Target, DUF5678 domain-containing protein: MTVKEKIERLKREKTTHSTEELDRLGWARYEEIKQELEAKHHGEYVVIEVDSGDYFVGKTAEEAFQQAEKIHPDKAFCLIRVGYKAVHKLKRHDPRICD

Starting antibody Fv, numbered sequentially along each chain: VH: DVQLQESGPSLVKPSQTLSLTCSVTGDSLRRLNLSWIRKFPGNRLEYMGFVHYSGNTYYNPSLKSRISITRDTSKNQYYLDLNSVTTEDTATYYCANLFGSYWGQGTLVTVSA VL: DIVLTQSPATLSVTPGNSVSLSCRASQSVSEFLHWYQQKSHESPRLLIKYASFLQSGIPSRFSGSGSGTDFTLSINSVETEDFGMYFCQQSRQLPRTFGGGTKLEIK

In silico complex, binder last:
Amino acid sequence: MTVKEKIERLKREKTTHSTEELDRLGWARYEEIKQELEAKHHGEYVVIEVDSGDYFVGKTAEEAFQQAEKIHPDKAFCLIRVGYKAVHKLKRHDPRICD
Amino acid sequence: DVQLQESGPSLVKPSQTLSLTCSVTGDSLRRLNLSWIRKFPGNRLEYMGFVHYSGNTYYNPSLKSRISITRDTSKNQYYLDLNSVTTEDTATYYCANLFGSYWGQGTLVTVSA
Amino acid sequence: DIVLTQSPATLSVTPGNSVSLSCRASQSVSEFLHWYQQKSHESPRLLIKYASFLQSGIPSRFSGSGSGTDFTLSINSVETEDFGMYFCQQSRQLPRTFGGGTKLEIK
């Protein structure tokens, strides 16, 4: 199996959740950790991996995403700005990052 | 896949410190949000605390003065220290990620003179 | 701390029959209630997260329902591999707390 074929297989595995499931699970996880995050990291970004429940905080969305992808290279994520109801999109067409 | 395994002594004397290690394998250098949970005789489970990947910790208030959870990211190991143990600390000790989708096998620690 | 009360403490069932296990919280935990199975000589295994979301790899005969204070784990057509302990856990408030467990055993 080539590296490219491995990447394509892993992309299929990373998209096992619908967008609605990713949003639901990501926001449920955020609600669990919300009090600590909002007290210490308001206005920063959190990236959540919904299968493990792991989360990664960064001053920018790119910093949070890079930490998450290093640990979970094959997973989809939910990106949330701490203290805000709506996520700010970093990339227009990444289906693995929730709104 | 991530695998967790607890290790340490099976017998500890009262007033001593119980020290356990959780070794993480499967994906080297991963920084888990890692929890310690114990199961007492009689099937009661207690969530002891966790260490966040950033190094921040949470400890159950029932244990706060006695518990320390630390890590060595270069070794992919996580540590539980419980000071001043009594026979009531006899339990099976588990490490797990925060959601509990990965659990170690558990290690029985008996506190006895 | 939020107290979770599981009932019954022991549930005897003939394989093939269906059962329901109850978990009641001392105050609302919204949907932040999770179910674990622990078989003899094994580590706990996550079955259901957030009241009703089936964990990957868990058989579809397991399902969860409820919100607030009253939660149910259902097992349709119990199999011999399902016998063991079942625990609920809440994550609404730190510390996370567990119920006292329900032992599912062969009748």

All structures and binding outcomes here are computed, not measured.

## Variant 1: light-chain 50, 52 and 53

The variant with light-chain Tyr50 to Ile, Ser52 to Trp and Phe53 to Leu is predicted to bind worse than the starting design, which remains the reference. In the reference, Tyr50 lies against target Leu25 and Ala28 and hydrogen-bonds to target Glu32. Light-chain Ser52 bonds to target Arg24, and Phe53 covers target His17, Glu21 and Leu25. The variant has no reliable pose, so the cost of losing these rings and hydroxyls can only be inferred.

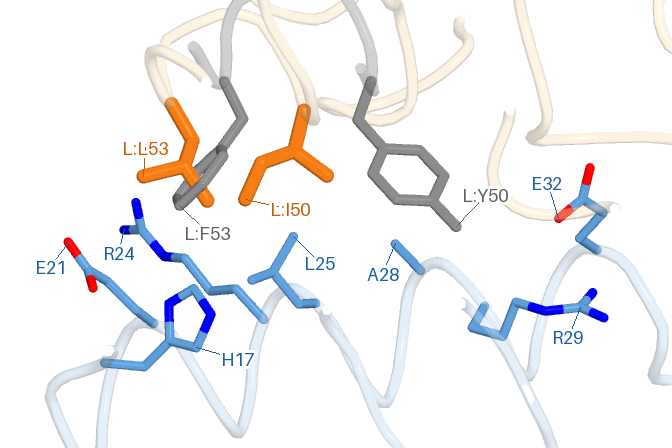
Light-chain Tyr50 to Ile and Phe53 to Leu near target Leu25 and Glu32, with old side chains gray, new ones orange and target residues blue. Here and below, any dashes link polar atoms that lie close in one sampled model; the discussion ignores those that don't recur across predictions.

## Variant 2: aromatics on both chains

The sequence containing heavy-chain Tyr53 to Trp with light-chain Tyr50 to Ile and Phe53 to Leu is modelled to bind far more loosely. Heavy-chain Tyr53 rests on target Phe56 and hydrogen-bonds to target Gln67 and the Val57 backbone. Tryptophan may not preserve those bonds, but the variant's placement is uncertain and the light-chain substitutions could also be responsible.

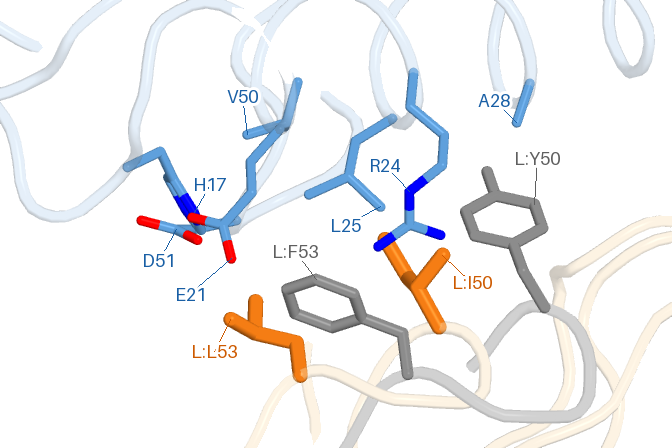
Light-chain Tyr50 to Ile and Phe53 to Leu beside target Glu21, Leu25 and Ala28.

## Variant 3: heavy-chain 97, light-chain 32 and 50

Heavy-chain Asn97 to His with light-chain Phe32 to Lys and Tyr50 to Val is one to drop: predicted binding is far worse. Asn97 only grazes target Ser52, whereas light-chain Phe32 spans target Ala28, Glu31 and Glu32. Lysine might seem suited to those glutamates, yet no convincing complex emerges, perhaps because this helix needs broad rings against it.

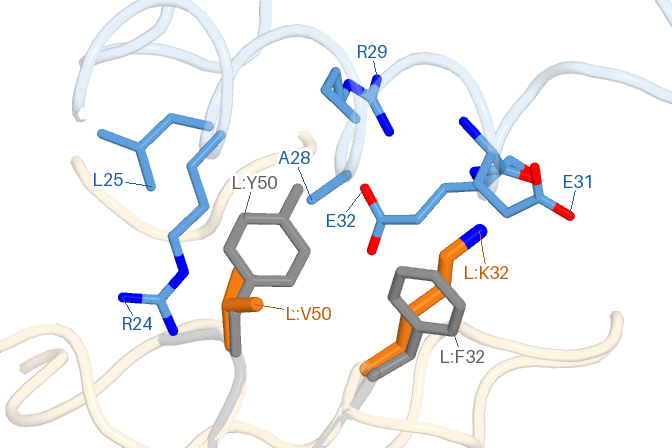
Light-chain Tyr50 to Val and Phe32 to Lys, overlaid on the reference pose near target Ala28, Glu31 and Glu32.

## Variant 4: light-chain 50 and 52

With light-chain Tyr50 to Arg and Ser52 to Tyr, the binder is expected to hold the target far more loosely. Arginine could pair with target Glu32, Tyr50's partner, but would also bring positive charge near target Arg24 and Arg29. Tyrosine may be too large to keep serine's bond to Arg24. Without a trustworthy pose, both explanations are tentative.

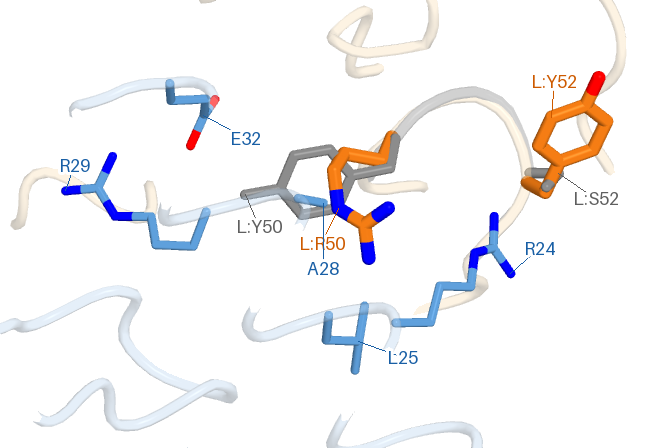
Light-chain Tyr50 to Arg and Ser52 to Tyr, overlaid on the reference pose near target Arg24, Arg29 and Glu32.

## Variant 5: light-chain 32

Changing light-chain Phe32 to Trp leaves a far weaker predicted binder. This substitution alone makes the pose uncertain, suggesting that the space against target Ala28, Glu31 and Glu32 accommodates a phenyl ring better than a bulkier indole.

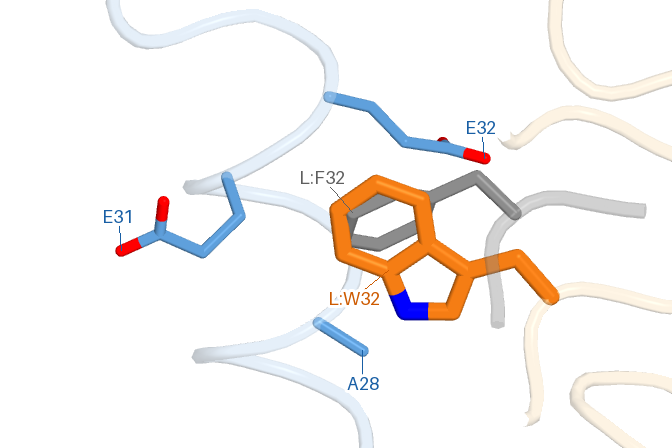
Light-chain Phe32 to Trp beside target Ala28, Glu31 and Glu32.

## Variant 6: heavy-chain 31, 52 and 98

Introduced into the reference, heavy-chain Arg31 to Asn, His52 to Phe and Leu98 to Tyr produce a large loss in computed binding. His52 sits against target Tyr55, while Arg31 merely brushes target Ile71 and Leu98 skims target Arg29 and Tyr55. These modest contacts do not explain the loss, and the variant cannot be placed reliably.

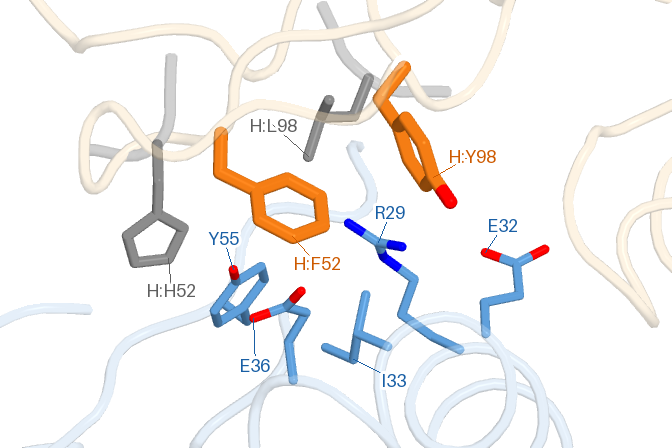
Heavy-chain His52 to Phe and Leu98 to Tyr near target Arg29, Glu36 and Tyr55.

## Variant 7: heavy-chain 52 and 98

The heavy-chain His52 to Glu and Leu98 to Trp variant is predicted to bind better and becomes the reference. Trp98 reaches further than leucine, packing against target Arg29 and Glu32 and hydrogen-bonding to the latter. Heavy-chain Glu52 adds a bond to target Tyr55, although it approaches the like-charged target Glu36. Together, these gains appear to outweigh lost bonds to target Asp54 and the Ile71 backbone.

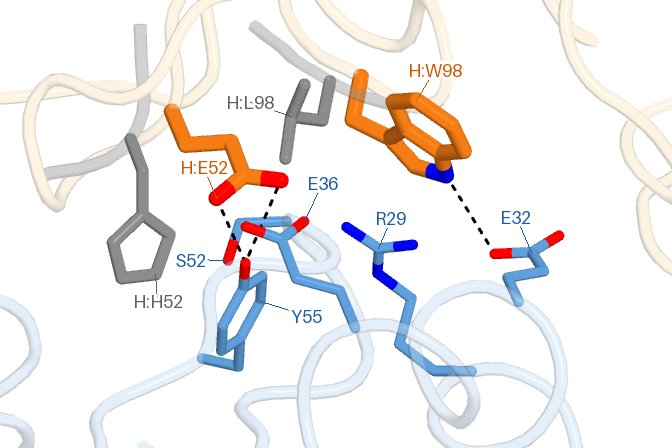
Heavy-chain Leu98 to Trp and His52 to Glu among target Arg29, Glu32, Glu36 and Tyr55.

## Variant 8: heavy-chain 33 and 101, light-chain 53

The sequence containing heavy-chain Asn33 to Arg and Ser101 to Thr with light-chain Phe53 to Tyr is modelled to bind far more loosely. Arg33 lands near target Arg29, making repulsion a plausible cause, and heavy-chain Trp98 loses its packing against target Glu32. Heavy-chain Thr101, like serine, hardly reaches target Asp51. Light-chain Tyr53 keeps target Leu25 but trades His17 and Glu21 for Arg24.

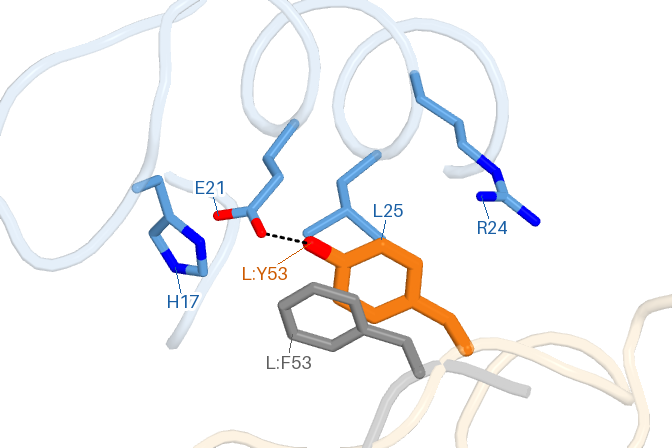
Light-chain Phe53 to Tyr beside target His17, Glu21, Arg24 and Leu25.

## Variant 9: heavy-chain 29, 53 and 98

Heavy-chain Leu29 to Lys, Tyr53 to Leu and Trp98 to Leu bring no clear predicted gain or loss, so the reference stands. Positions 29 and 53 release target Ile71, though Leu53 still meets target Phe56 and adds Asp54. Heavy-chain Leu98 touches target Gly53 instead of Arg29 and Glu32. Restored contacts may compensate: heavy-chain Arg30 returns to target Ile71, and heavy-chain Asn33 bonds to target Asp54 again.

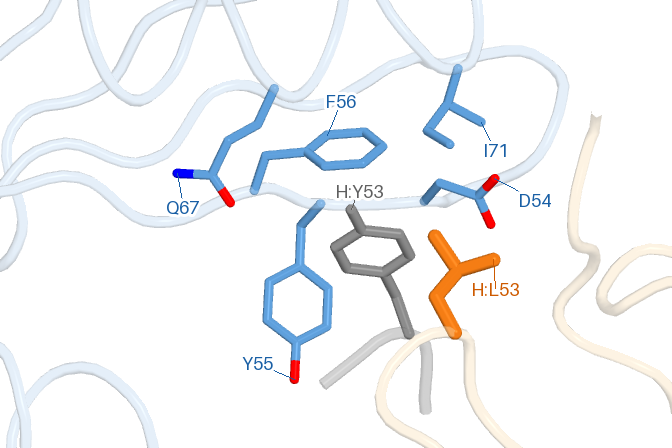
Heavy-chain Tyr53 to Leu near target Asp54, Phe56 and Ile71.

## Variant 10: heavy-chain 52 and 98, light-chain 53

With heavy-chain Glu52 to Phe and Trp98 to Tyr plus light-chain Phe53 to Tyr, predicted binding tightens, and this becomes the reference. Phe52 packs against target Glu36, probably relieving charge repulsion. Heavy-chain Tyr98 keeps tryptophan's contacts and adds target Gly53, while light-chain Tyr53 hydrogen-bonds to target Arg24. Heavy-chain Asn33 also gains a bond to target Arg29.

Variant 6 shares heavy-chain Phe52 and Tyr98, so its poor showing presumably reflects heavy-chain Asn31, the absence of light-chain Tyr53, or both.

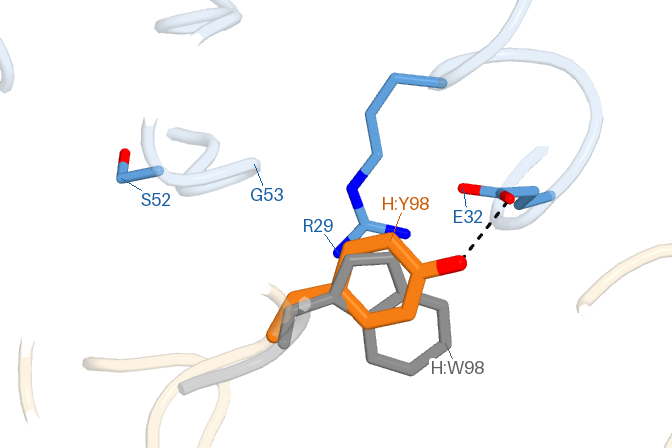
Heavy-chain Trp98 to Tyr among target Arg29, Glu32, Ser52 and Gly53.

## Variant 11: heavy-chain 101

Changing heavy-chain Ser101 to Thr gives a stronger predicted binder and the new reference. Both residues lie against target Ser52, so the contacts offer no clear explanation, though the extra methyl may improve the fit. With Thr101 and light-chain Tyr53 now accepted, heavy-chain Arg33 looks the likeliest liability in variant 8.

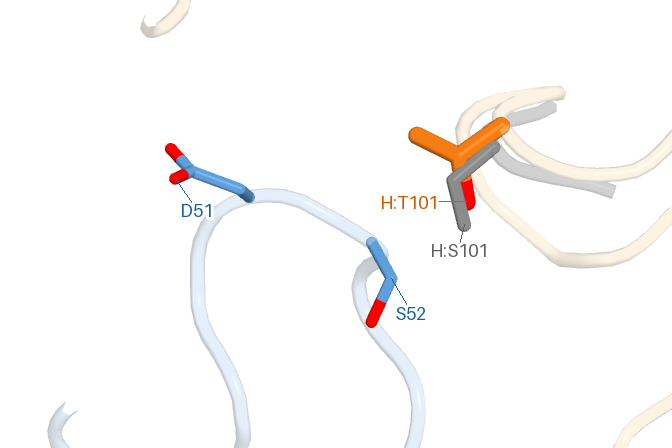
Heavy-chain Ser101 to Thr near target Asp51 and Ser52, with the old binder overlaid on the new pose.

## Variant 12: heavy-chain 52, light-chain 56 and 92

Introduced together, heavy-chain Phe52 to Pro and light-chain Ser56 to Gly and Arg92 to Phe produce a large loss in computed binding. Proline removes the aromatic face against target Glu36, and glycine removes the hydroxyl bonded to target Asp51. Both could also reshape their loops. Light-chain Arg92 has no persistent target contact in the reference, but with the new pose unresolved, no substitution can be singled out.

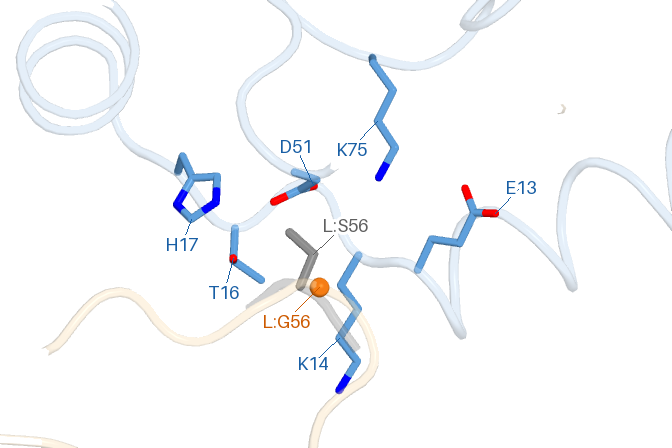
Light-chain Ser56 to Gly, overlaid on the reference pose near target Thr16, His17 and Asp51.

## Variant 13: heavy-chain 102, light-chain 53

The variant with heavy-chain Tyr102 to Asn and light-chain Tyr53 to Met is predicted to bind far worse. Tyr102 both packs against and hydrogen-bonds to target His72, while light-chain Tyr53 covers target Glu21 and Leu25 and bonds to Arg24. No dependable pose results; short asparagine and nonpolar methionine probably cannot fill these dual roles.

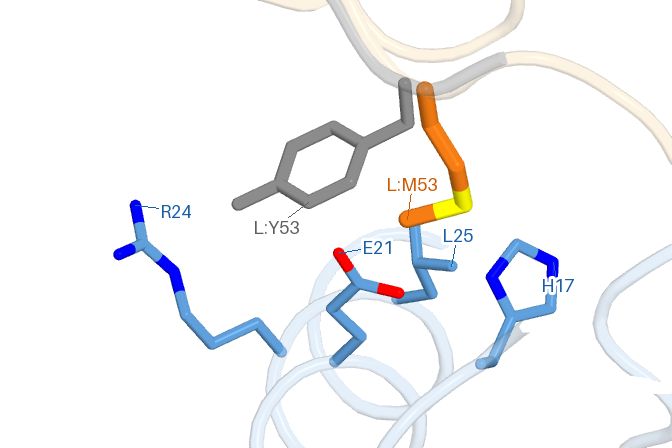
Light-chain Tyr53 to Met, overlaid on the reference pose near target Glu21, Arg24 and Leu25.

## Variant 14: heavy-chain 52

The sequence containing heavy-chain Phe52 to Asn is modelled to bind far more loosely. Asparagine gains a hydrogen bond to target Glu36, but heavy-chain Asn33, Ser54 and the Tyr53 backbone lose theirs to target Arg29, Glu36 and Tyr55, respectively. In this reference, the ring seems to help position its neighbors.

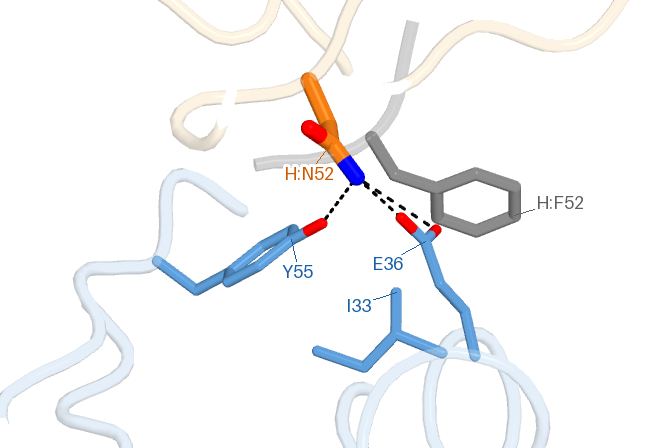
Heavy-chain Phe52 to Asn beside target Ile33, Glu36 and Tyr55.

## Variant 15: heavy-chain 101, light-chain 49

Heavy-chain Thr101 to Leu with light-chain Lys49 to Gln is one to discard: expected binding is far worse. Leu101 loses threonine's contact with target Ser52. Light-chain Gln49 gives up lysine's salt bridge to target Asp51, its bond to the target Val50 backbone and its packing against target Leu25. The pose shifts, and new packing against target Arg24, Arg29 and Ile33 apparently fails to compensate.

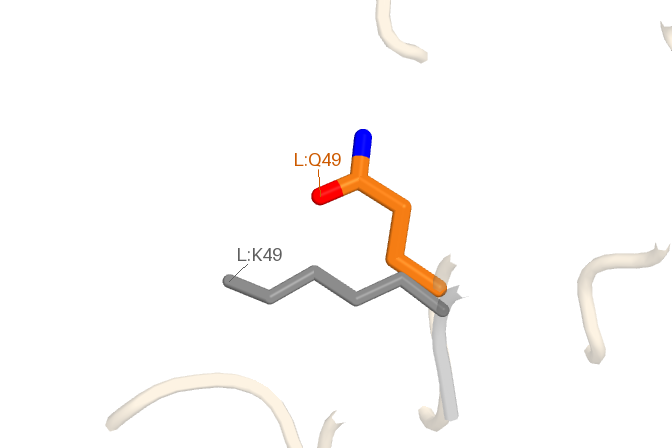
Light-chain Lys49 to Gln, with the old binder overlaid on the new pose and no target residue close enough to draw.

## Variant 16: light-chain 53

With light-chain Tyr53 to Leu alone, the binder is predicted to hold the target far more loosely. The pose is uncertain, but leucine cannot make tyrosine's bond to target Arg24 and lacks a flat face for target Glu21 and Leu25. Hydrophobicity alone appears insufficient here.

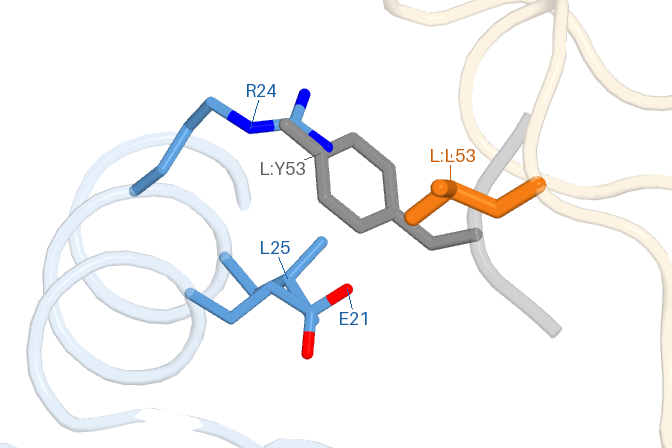
Light-chain Tyr53 to Leu beside target Glu21, Arg24 and Leu25.

## What the predictions favor

The best design is variant 11, predicted to bind far better than the start, with a confidently modelled interface. It carries heavy-chain His52 to Phe, Leu98 to Tyr and Ser101 to Thr, plus light-chain Phe53 to Tyr.

Its sequence: VH: DVQLQESGPSLVKPSQTLSLTCSVTGDSLRRLNLSWIRKFPGNRLEYMGFVFYSGNTYYNPSLKSRISITRDTSKNQYYLDLNSVTTEDTATYYCANYFGTYWGQGTLVTVSA VL: DIVLTQSPATLSVTPGNSVSLSCRASQSVSEFLHWYQQKSHESPRLLIKYASYLQSGIPSRFSGSGSGTDFTLSINSVETEDFGMYFCQQSRQLPRTFGGGTKLEIK

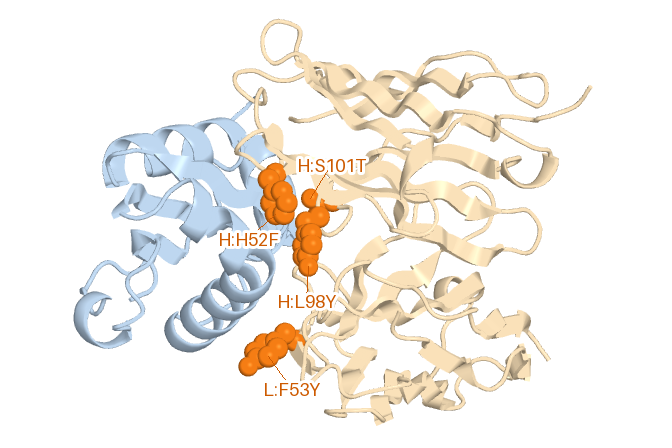
The final complex, with the target pale blue, the binder pale orange and side chains that differ from the start as orange spheres.

Along the target's helical face from Glu21 to Glu36, the predictions favor aromatic rings: phenylalanine at light-chain 32 and heavy-chain 52 for packing, and tyrosine at light-chain 50 and 53 and heavy-chain 98, where target Glu32 or Arg24 also offers a hydrogen bond.

Along target Val50 to Val57, they favor keeping the positive light-chain Lys49 and small, polar Ser56 beside target Asp51, and heavy-chain Phe99 and compact Thr101 against target Ser52. Heavy-chain Tyr53 covers target Tyr55 to Val57, although leucine is tolerated there in one combination, and heavy-chain Tyr102 engages target His72.

Single substitutions argue most directly against tryptophan at light-chain 32, leucine at light-chain 53 and asparagine at heavy-chain 52. Combined substitutions suggest, less firmly, avoiding positive charge at heavy-chain 33 beside target Arg29, and avoiding the loss of light-chain Lys49 or Tyr50.